# Shaping a minibinder for a DUF3892 domain

The site on this target, a DUF3892 domain-containing protein from Pseudomonadota, poses a mixed chemical problem. A helix presents small, hydrophobic and acidic side chains together, while nearby strands and loops add aromatic rings and backbone groups. A binder has to cover the nonpolar surface without leaving buried polar atoms unpaired.

Target sequence: MHEYEVNCVTKPHRDSPHEAITHIGNTFSRWRMTTETAIASIESKSAAFYTVDKSRRVRAYIGVVREPGRAPYLRTYADQKWNNNLLAQGDCGAECKLV

Starting minibinder, 94 residues: DDDDRARLFASAERVPGTDTYTVVVERRDDDGRRVRIAEADLELSDALPGLSLARGELRLADDPARREPATAVFVDPDRFAVAFGGYTVRSRDQ

Modelled complex:
Amino acid sequence: MHEYEVNCVTKPHRDSPHEAITHIGNTFSRWRMTTETAIASIESKSAAFYTVDKSRRVRAYIGVVREPGRAPYLRTYADQKWNNNLLAQGDCGAECKLV
Amino acid sequence: DDDDRARLFASAERVPGTDTYTVVVERRDDDGRRVRIAEADLELSDALPGLSLARGELRLADDPARREPATAVFVDPDRFAVAFGGYTVRSRDQ
Repeated sequence: MHEYEVNCVTKPHRDSPHEAITHIGNTFSRWRMTTETAIASIESKSAAFYTVDKSRRVRAYIGVVREPGRAPYLRTYADQKWNNNLLAQGDCGAECKLV
Repeated sequence: DDDDRARLFASAERVPGTDTYTVVVERRDDDGRRVRIAEADLELSDALPGLSLARGELRLADDPARREPATAVFVDPDRFAVAFGGYTVRSRDQ
């Protein structure tokens, strides 16, 4: 199973919550992936995705949040706790090709 | 959605000599019987190094006019998941 660094997201507005993230991606390797495909990849154990902090020393892996009656969404976690590292990433932009 | 997800299973078969997978989605009813609810022909492509995706449209068994975009994610021929309409359905052999 390969692990892929994520450094960008797509969301409707700068203030959008985690639930509104529609894509994750990487601006250096120029890809983006829909939330639905990322969820399928994570839950089938086909891939792992992670963000890095400003020091680039700490990885926060992207997990799937599932709650009854709500659509699943992506969020990073570290030390068994959800955090906001994914939401803090910049926008993927047009150069990130949809995979 | 949780009950529907627990009852859904996917199977895939590669069409010989092609990059096409025939995918069937089934629901297990209360009697343990499998009912086919959708099928698709998905076309494989390389998405990322070490990660292949197959894309196409699901054709619903109970509504032939409905098409749902679908993506399958493969680790190997026997381990995959299909994403469509907000659902993720895993292969039955995982």

All structures and binding effects here are computed predictions, with no experimental measurement behind them. Each variant is made from the running best, initially the starting design, and its changes are carried forward only if it takes over that role.

## R34W

R34W makes predicted binding much weaker. Binder Arg34, in strand 3, has no lasting target contact, and the tryptophan variant cannot be placed reliably. The contacts do not explain the loss.

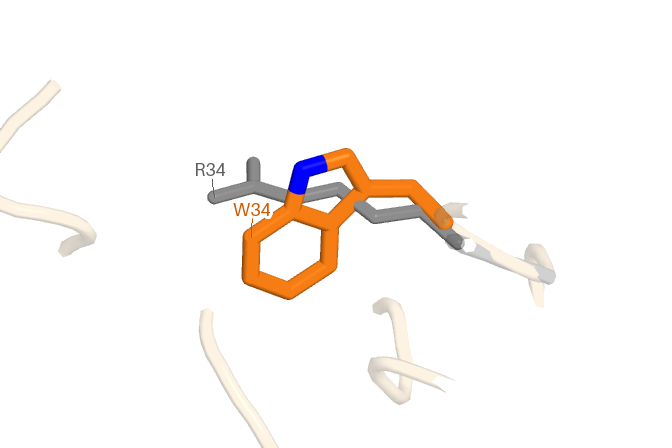
R34W overlaid on the earlier pose, with the old side chain gray and the new orange; target residues, otherwise blue, are too distant to appear. Only one of the repeated predictions is pictured each time, with dashes for its possible hydrogen bonds; the discussion ignores those that don't recur across predictions.

## A61P/V75T

With A61P/V75T, predicted binding is essentially unchanged. Binder loop position 61 makes no persistent contact as either residue. In strand 5, threonine resembles valine in shape and keeps its contact with target Ser46, with no evident gain from the hydroxyl.

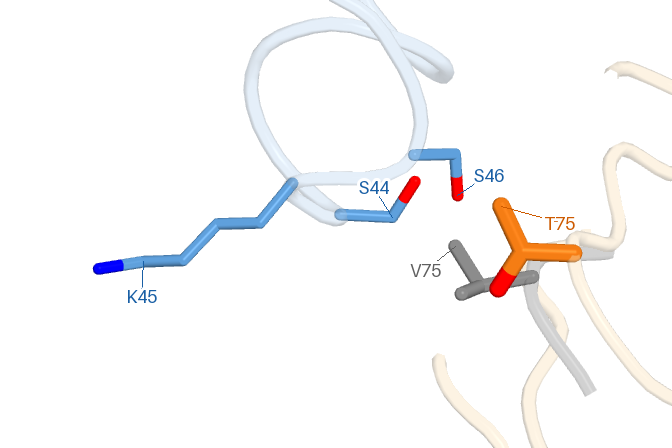
V75T beside target Ser44, Lys45 and Ser46.

## A83G/T88I

A83G/T88I leaves predicted binding about level. In strand 6, binder Ala83 rests against target Glu36, whereas glycine only grazes target Ala40. In strand 7, isoleucine extends position 88's reach from target Ala40 to Ile39 and Glu43 as well. Binder Thr71 also gains a hydrogen bond to target Thr37. Gains and losses may cancel.

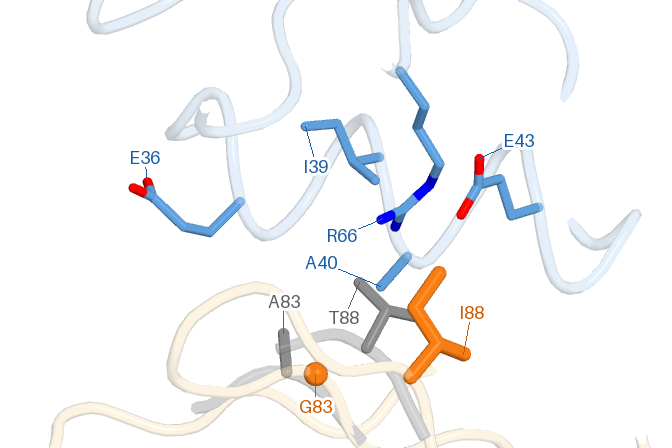
A83G/T88I with target Glu36, Ile39, Ala40 and Glu43.

## A83Y

A83Y is predicted to boost binding greatly, and this variant becomes the running best. Where alanine meets only target Glu36, tyrosine also reaches Ile39 and Pro72. Its broad ring plausibly covers nonpolar surface that a methyl group leaves exposed.

Elsewhere, binder Asp46 gains contact with target Lys97, the backbone of binder Gly86 hydrogen-bonds to target Arg66, and binder Thr88 hydrogen-bonds to target Glu43. Part of the benefit may therefore come from better seating overall.

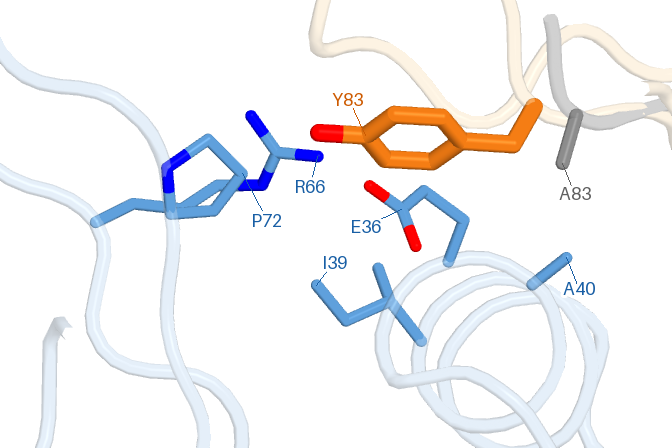
A83Y among target Glu36, Ile39, Arg66 and Pro72.

## V15I

Predicted binding is far weaker with V15I. Binder Val15 lies in a loop without sustained target contact, and one extra methylene leaves the binding arrangement uncertain. No interface contact accounts for this.

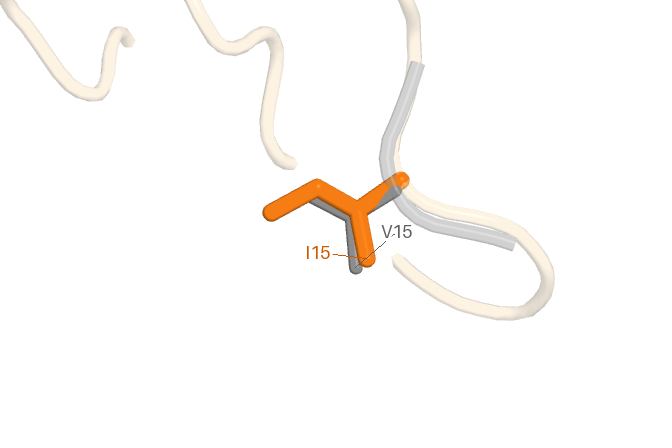
V15I overlaid on the earlier pose, with no target residue near enough to draw.

## S45I/T71L

S45I/T71L is predicted to diminish binding sharply. Binder Thr71, in strand 5, both touches and hydrogen-bonds to target Thr37; leucine keeps the touch but has no hydroxyl. Binder position 45 loses its faint contact with target Val99.

The binder also shifts, separating its Asp46 from target Lys97, a salt bridge partner, and its Leu53 from target Val99. The missing hydroxyl may matter, but neither change is tested alone.

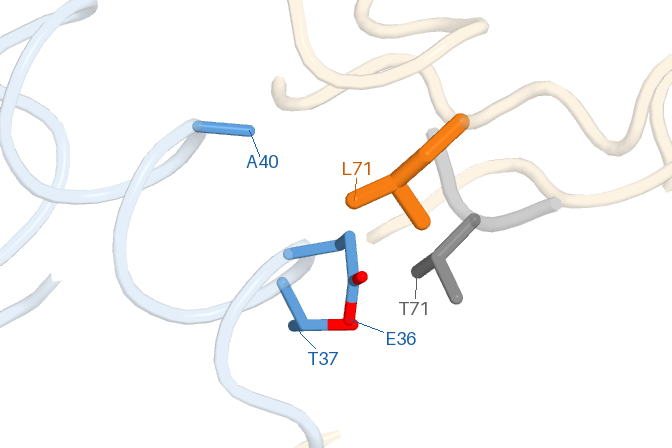
T71L beside target Glu36, Thr37 and Ala40.

## R55F

R55F gives much weaker predicted binding. Binder Arg55, in strand 4, lies against target Val99 and hydrogen-bonds to its backbone. Phenylalanine touches target Thr37 and Val99 but cannot donate that bond, suggesting that nonpolar contact is a poor substitute here. The salt bridge from binder Asp46 to target Lys97 also disappears.

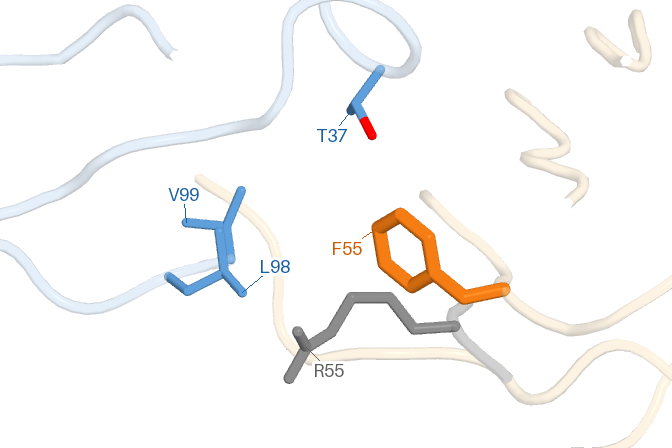
R55F near target Thr37, Leu98 and Val99.

## E68V

With E68V, predicted binding is far weaker. Binder Glu68, in strand 5, does not consistently touch the target, and the variant has no dependable placement, so the cause remains unclear.

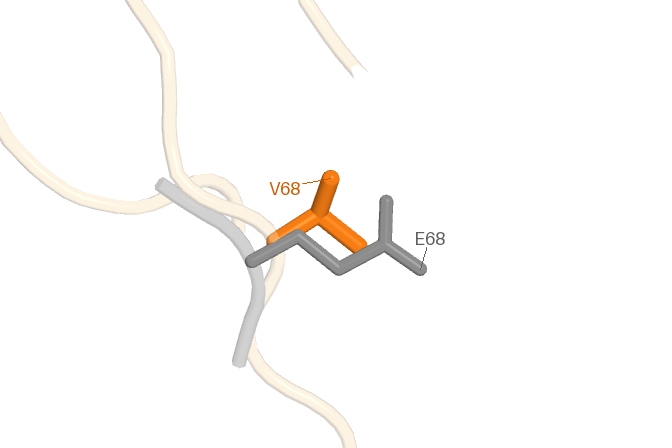
E68V overlaid on the earlier pose, with no target residue within drawing range.

## L48V

L48V is predicted to diminish binding greatly. From a loop, binder Leu48 nestles against the aromatic rings of target Tyr4 and Trp31. Valine is shorter and branches nearer the backbone, so it may fit these rings poorly, although the modelled complex is too uncertain to show this.

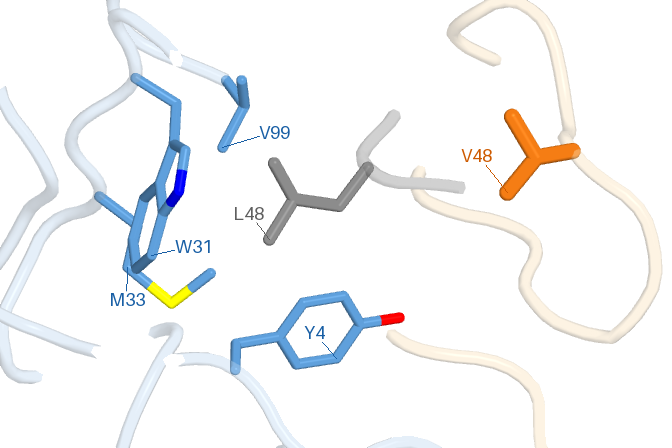
L48V overlaid on the earlier pose, near target Tyr4, Trp31, Met33 and Val99.

## E43R/Y83A

E43R/Y83A leaves predicted binding much weaker. Binder position 43 has no regular target partner with either charge. Returning binder Tyr83 to alanine gives up target Ile39 and Pro72, and the backbone hydrogen bond to target Arg66 goes too. This mirrors A83Y and points to the lost ring, though E43R may contribute.

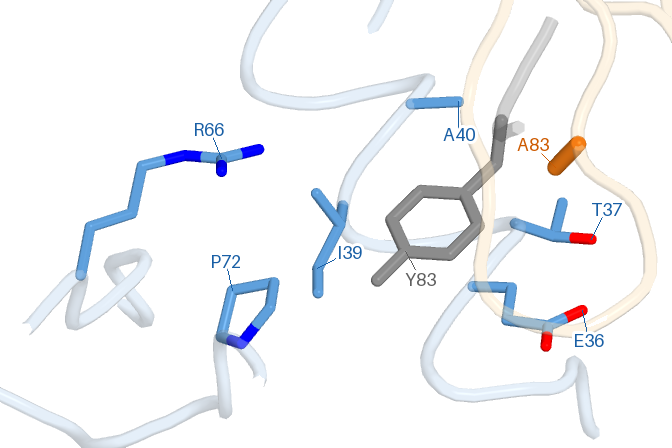
Y83A with target Glu36, Ile39, Arg66 and Pro72.

## R55Q

Predicted binding becomes far weaker with R55Q, and no trustworthy arrangement emerges. Glutamine can donate hydrogen bonds, but it may lack the reach or charge that binder Arg55 brings to the backbone of target Val99.

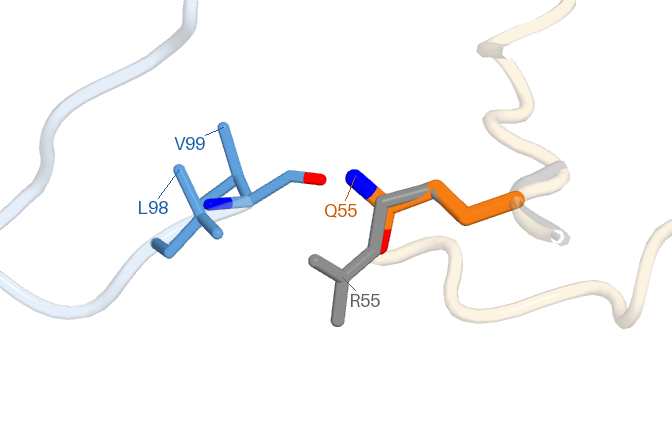
R55Q overlaid on the earlier pose, beside target Leu98 and Val99.

## V73L

V73L is predicted to diminish binding substantially. Binder Val73, in strand 5, sits against Ala40 and Ser41 of the target helix; leucine retains only Ala40. Binder Asp46 also loses target Lys97, and binder Leu51 loses target Ala47. A longer side chain may wedge these closely apposed surfaces apart.

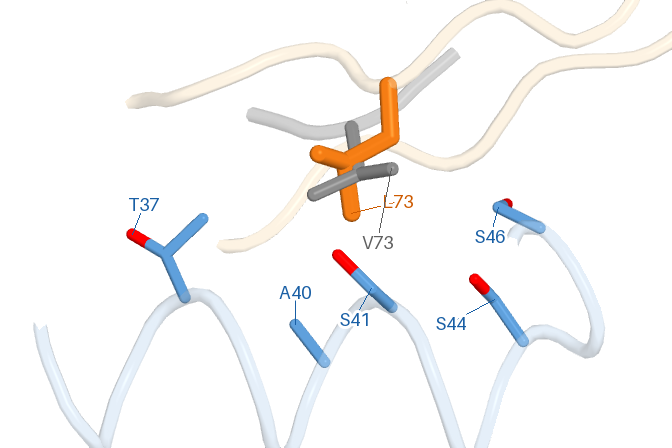
V73L facing target Thr37, Ala40, Ser41 and Ser44.

## R55N

R55N produces much weaker predicted binding and an unresolved binding mode. Asparagine is neutral and shorter even than glutamine, so it probably cannot replace the bond from binder Arg55 to target Val99.

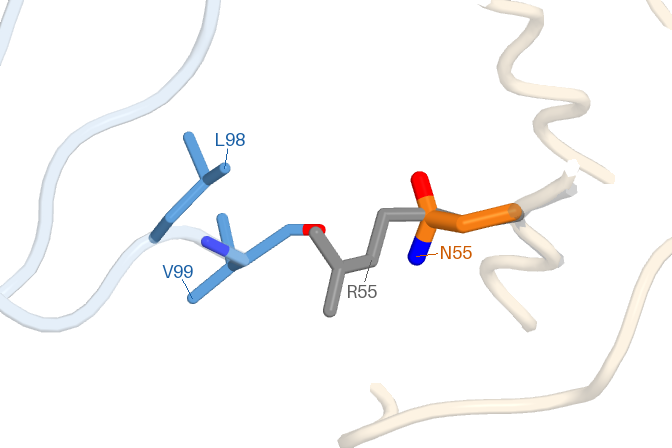
R55N overlaid on the earlier pose, near target Leu98 and Val99.

## R55L/A81L

For R55L/A81L, predicted binding is far weaker, with no reliable placement. Leucine at binder position 55 removes the hydrogen bond donor for target Val99. In strand 6, binder Ala81 only brushes target Ser44, and enlarging it could cause crowding. The single changes at 55 suggest that losing arginine would suffice.

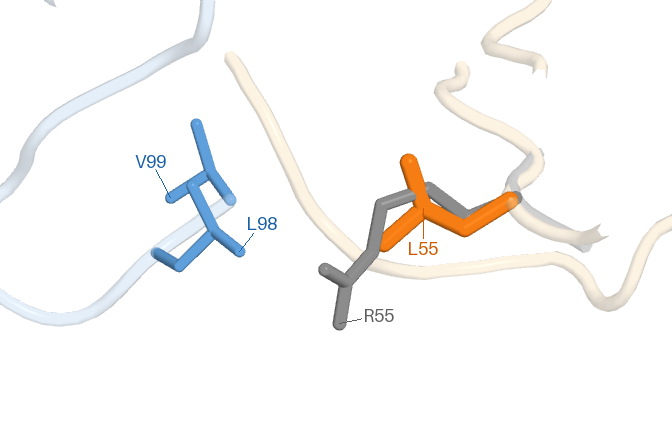
R55L overlaid on the earlier pose, with target Leu98 and Val99.

## V73A/T88V

V73A/T88V makes predicted binding stronger, and both changes join A83Y in the running best. Binder Ala73 keeps target Ala40 and Ser41 with less bulk. Binder Val88 gives up target Ala40 and threonine's hydrogen bond to target Glu43, but still touches that glutamate and gains target Ile39, a natural partner for its methyl groups.

Binder Ala47, Leu51 and Thr71 gain contacts with target Val99, Tyr4 and Glu36, respectively. The salt bridge to target Lys97 is lost, so it appears dispensable, and binder Arg55 retains only its hydrogen bond. A closer fit along the helix is a plausible explanation, but the credit belongs to the pair.

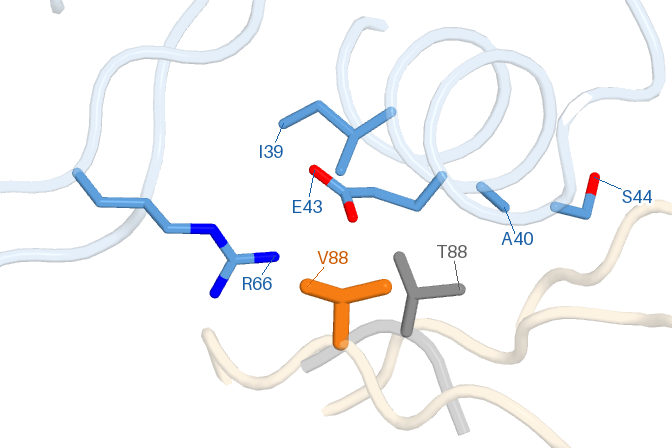
T88V near target Ile39, Ala40, Glu43 and Arg66.

## L48F/R55I

L48F/R55I is predicted to diminish binding severely, leaving the complex poorly defined. Phenylalanine may be too bulky where binder Leu48 fits among target Tyr4, Trp31 and Val99. However, isoleucine cannot make the hydrogen bond supplied by binder Arg55, which could explain the result by itself.

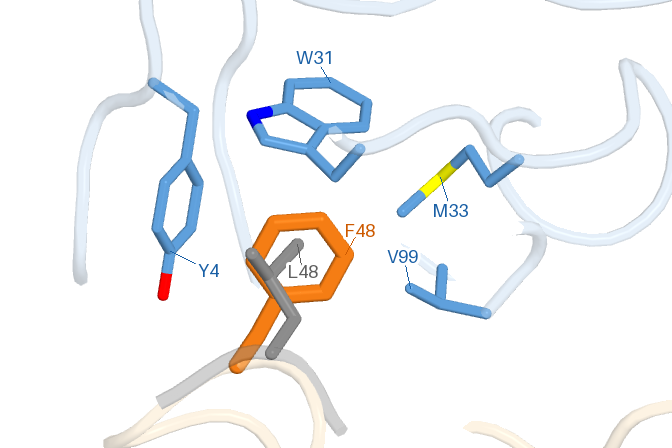
L48F among target Tyr4, Trp31, Met33 and Val99.

## L51I

With L51I, predicted binding is much weaker. Binder Leu51 reaches from its loop to target Tyr4, Ser46 and Ala47, whereas isoleucine only skims these and Ser41. Binder Ala47 also loses target Val99, and binder Val88 loses target Ile39. Since the side chains are isomers, the position of the branch probably matters.

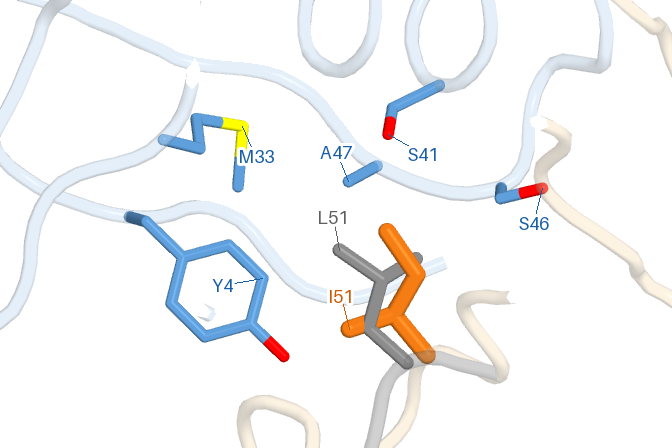
L51I beside target Tyr4, Ser41, Ser46 and Ala47.

## G50T

G50T yields far weaker predicted binding and no convincing bound arrangement. Binder Gly50 lightly touches target His2 and Tyr4. Glycine allows backbone angles and close approaches that threonine resists, so the change may distort the loop carrying binder Leu48 and Leu51.

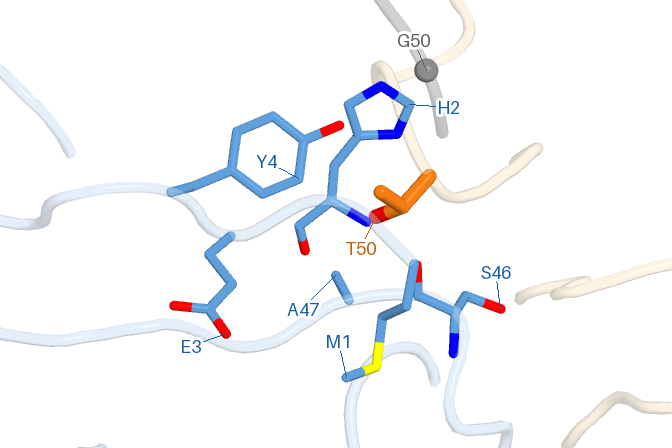
G50T overlaid on the earlier pose, near target His2, Tyr4, Ser46 and Ala47.

## What this target wants from a binder

The overall best is V73A/A83Y/T88V, with much stronger predicted binding than the starting design.

Final sequence: DDDDRARLFASAERVPGTDTYTVVVERRDDDGRRVRIAEADLELSDALPGLSLARGELRLADDPARREPATAAFVDPDRFAVYFGGYVVRSRDQ

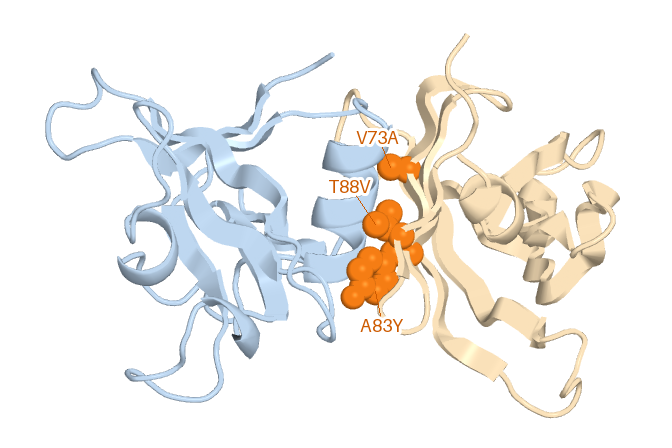
The final complex, with the target pale blue, the binder pale orange and side chains that differ from the start as orange spheres.

Along the target helix, the predictions favor bulk matched to the available room. Binder Tyr83, against target Glu36 and Ile39, provides the clearest single gain. Small Ala73 and nonpolar Val88 are favored together on the binder's sheet. Polar partners accompany them: binder Thr71 hydrogen-bonds to target Thr37, and binder Arg90 forms a salt bridge with target Glu43.

Around target Tyr4 and Trp31, the predictions favor preserving the binder loop, with leucines at 48 and 51, glycine at 50 and the Pro49 backbone bonded to target Tyr4. Target Val99 receives nonpolar cover from binder Ala47, Leu48 and Leu53, and a hydrogen bond to its backbone from binder Arg55.

The predictions argue against replacing that arginine, enlarging binder position 73 to leucine, or putting beta-branched residues at 48, 50 or 51. Even binder positions without steady contacts, such as 15, 34 and 68, cannot be assumed free to change.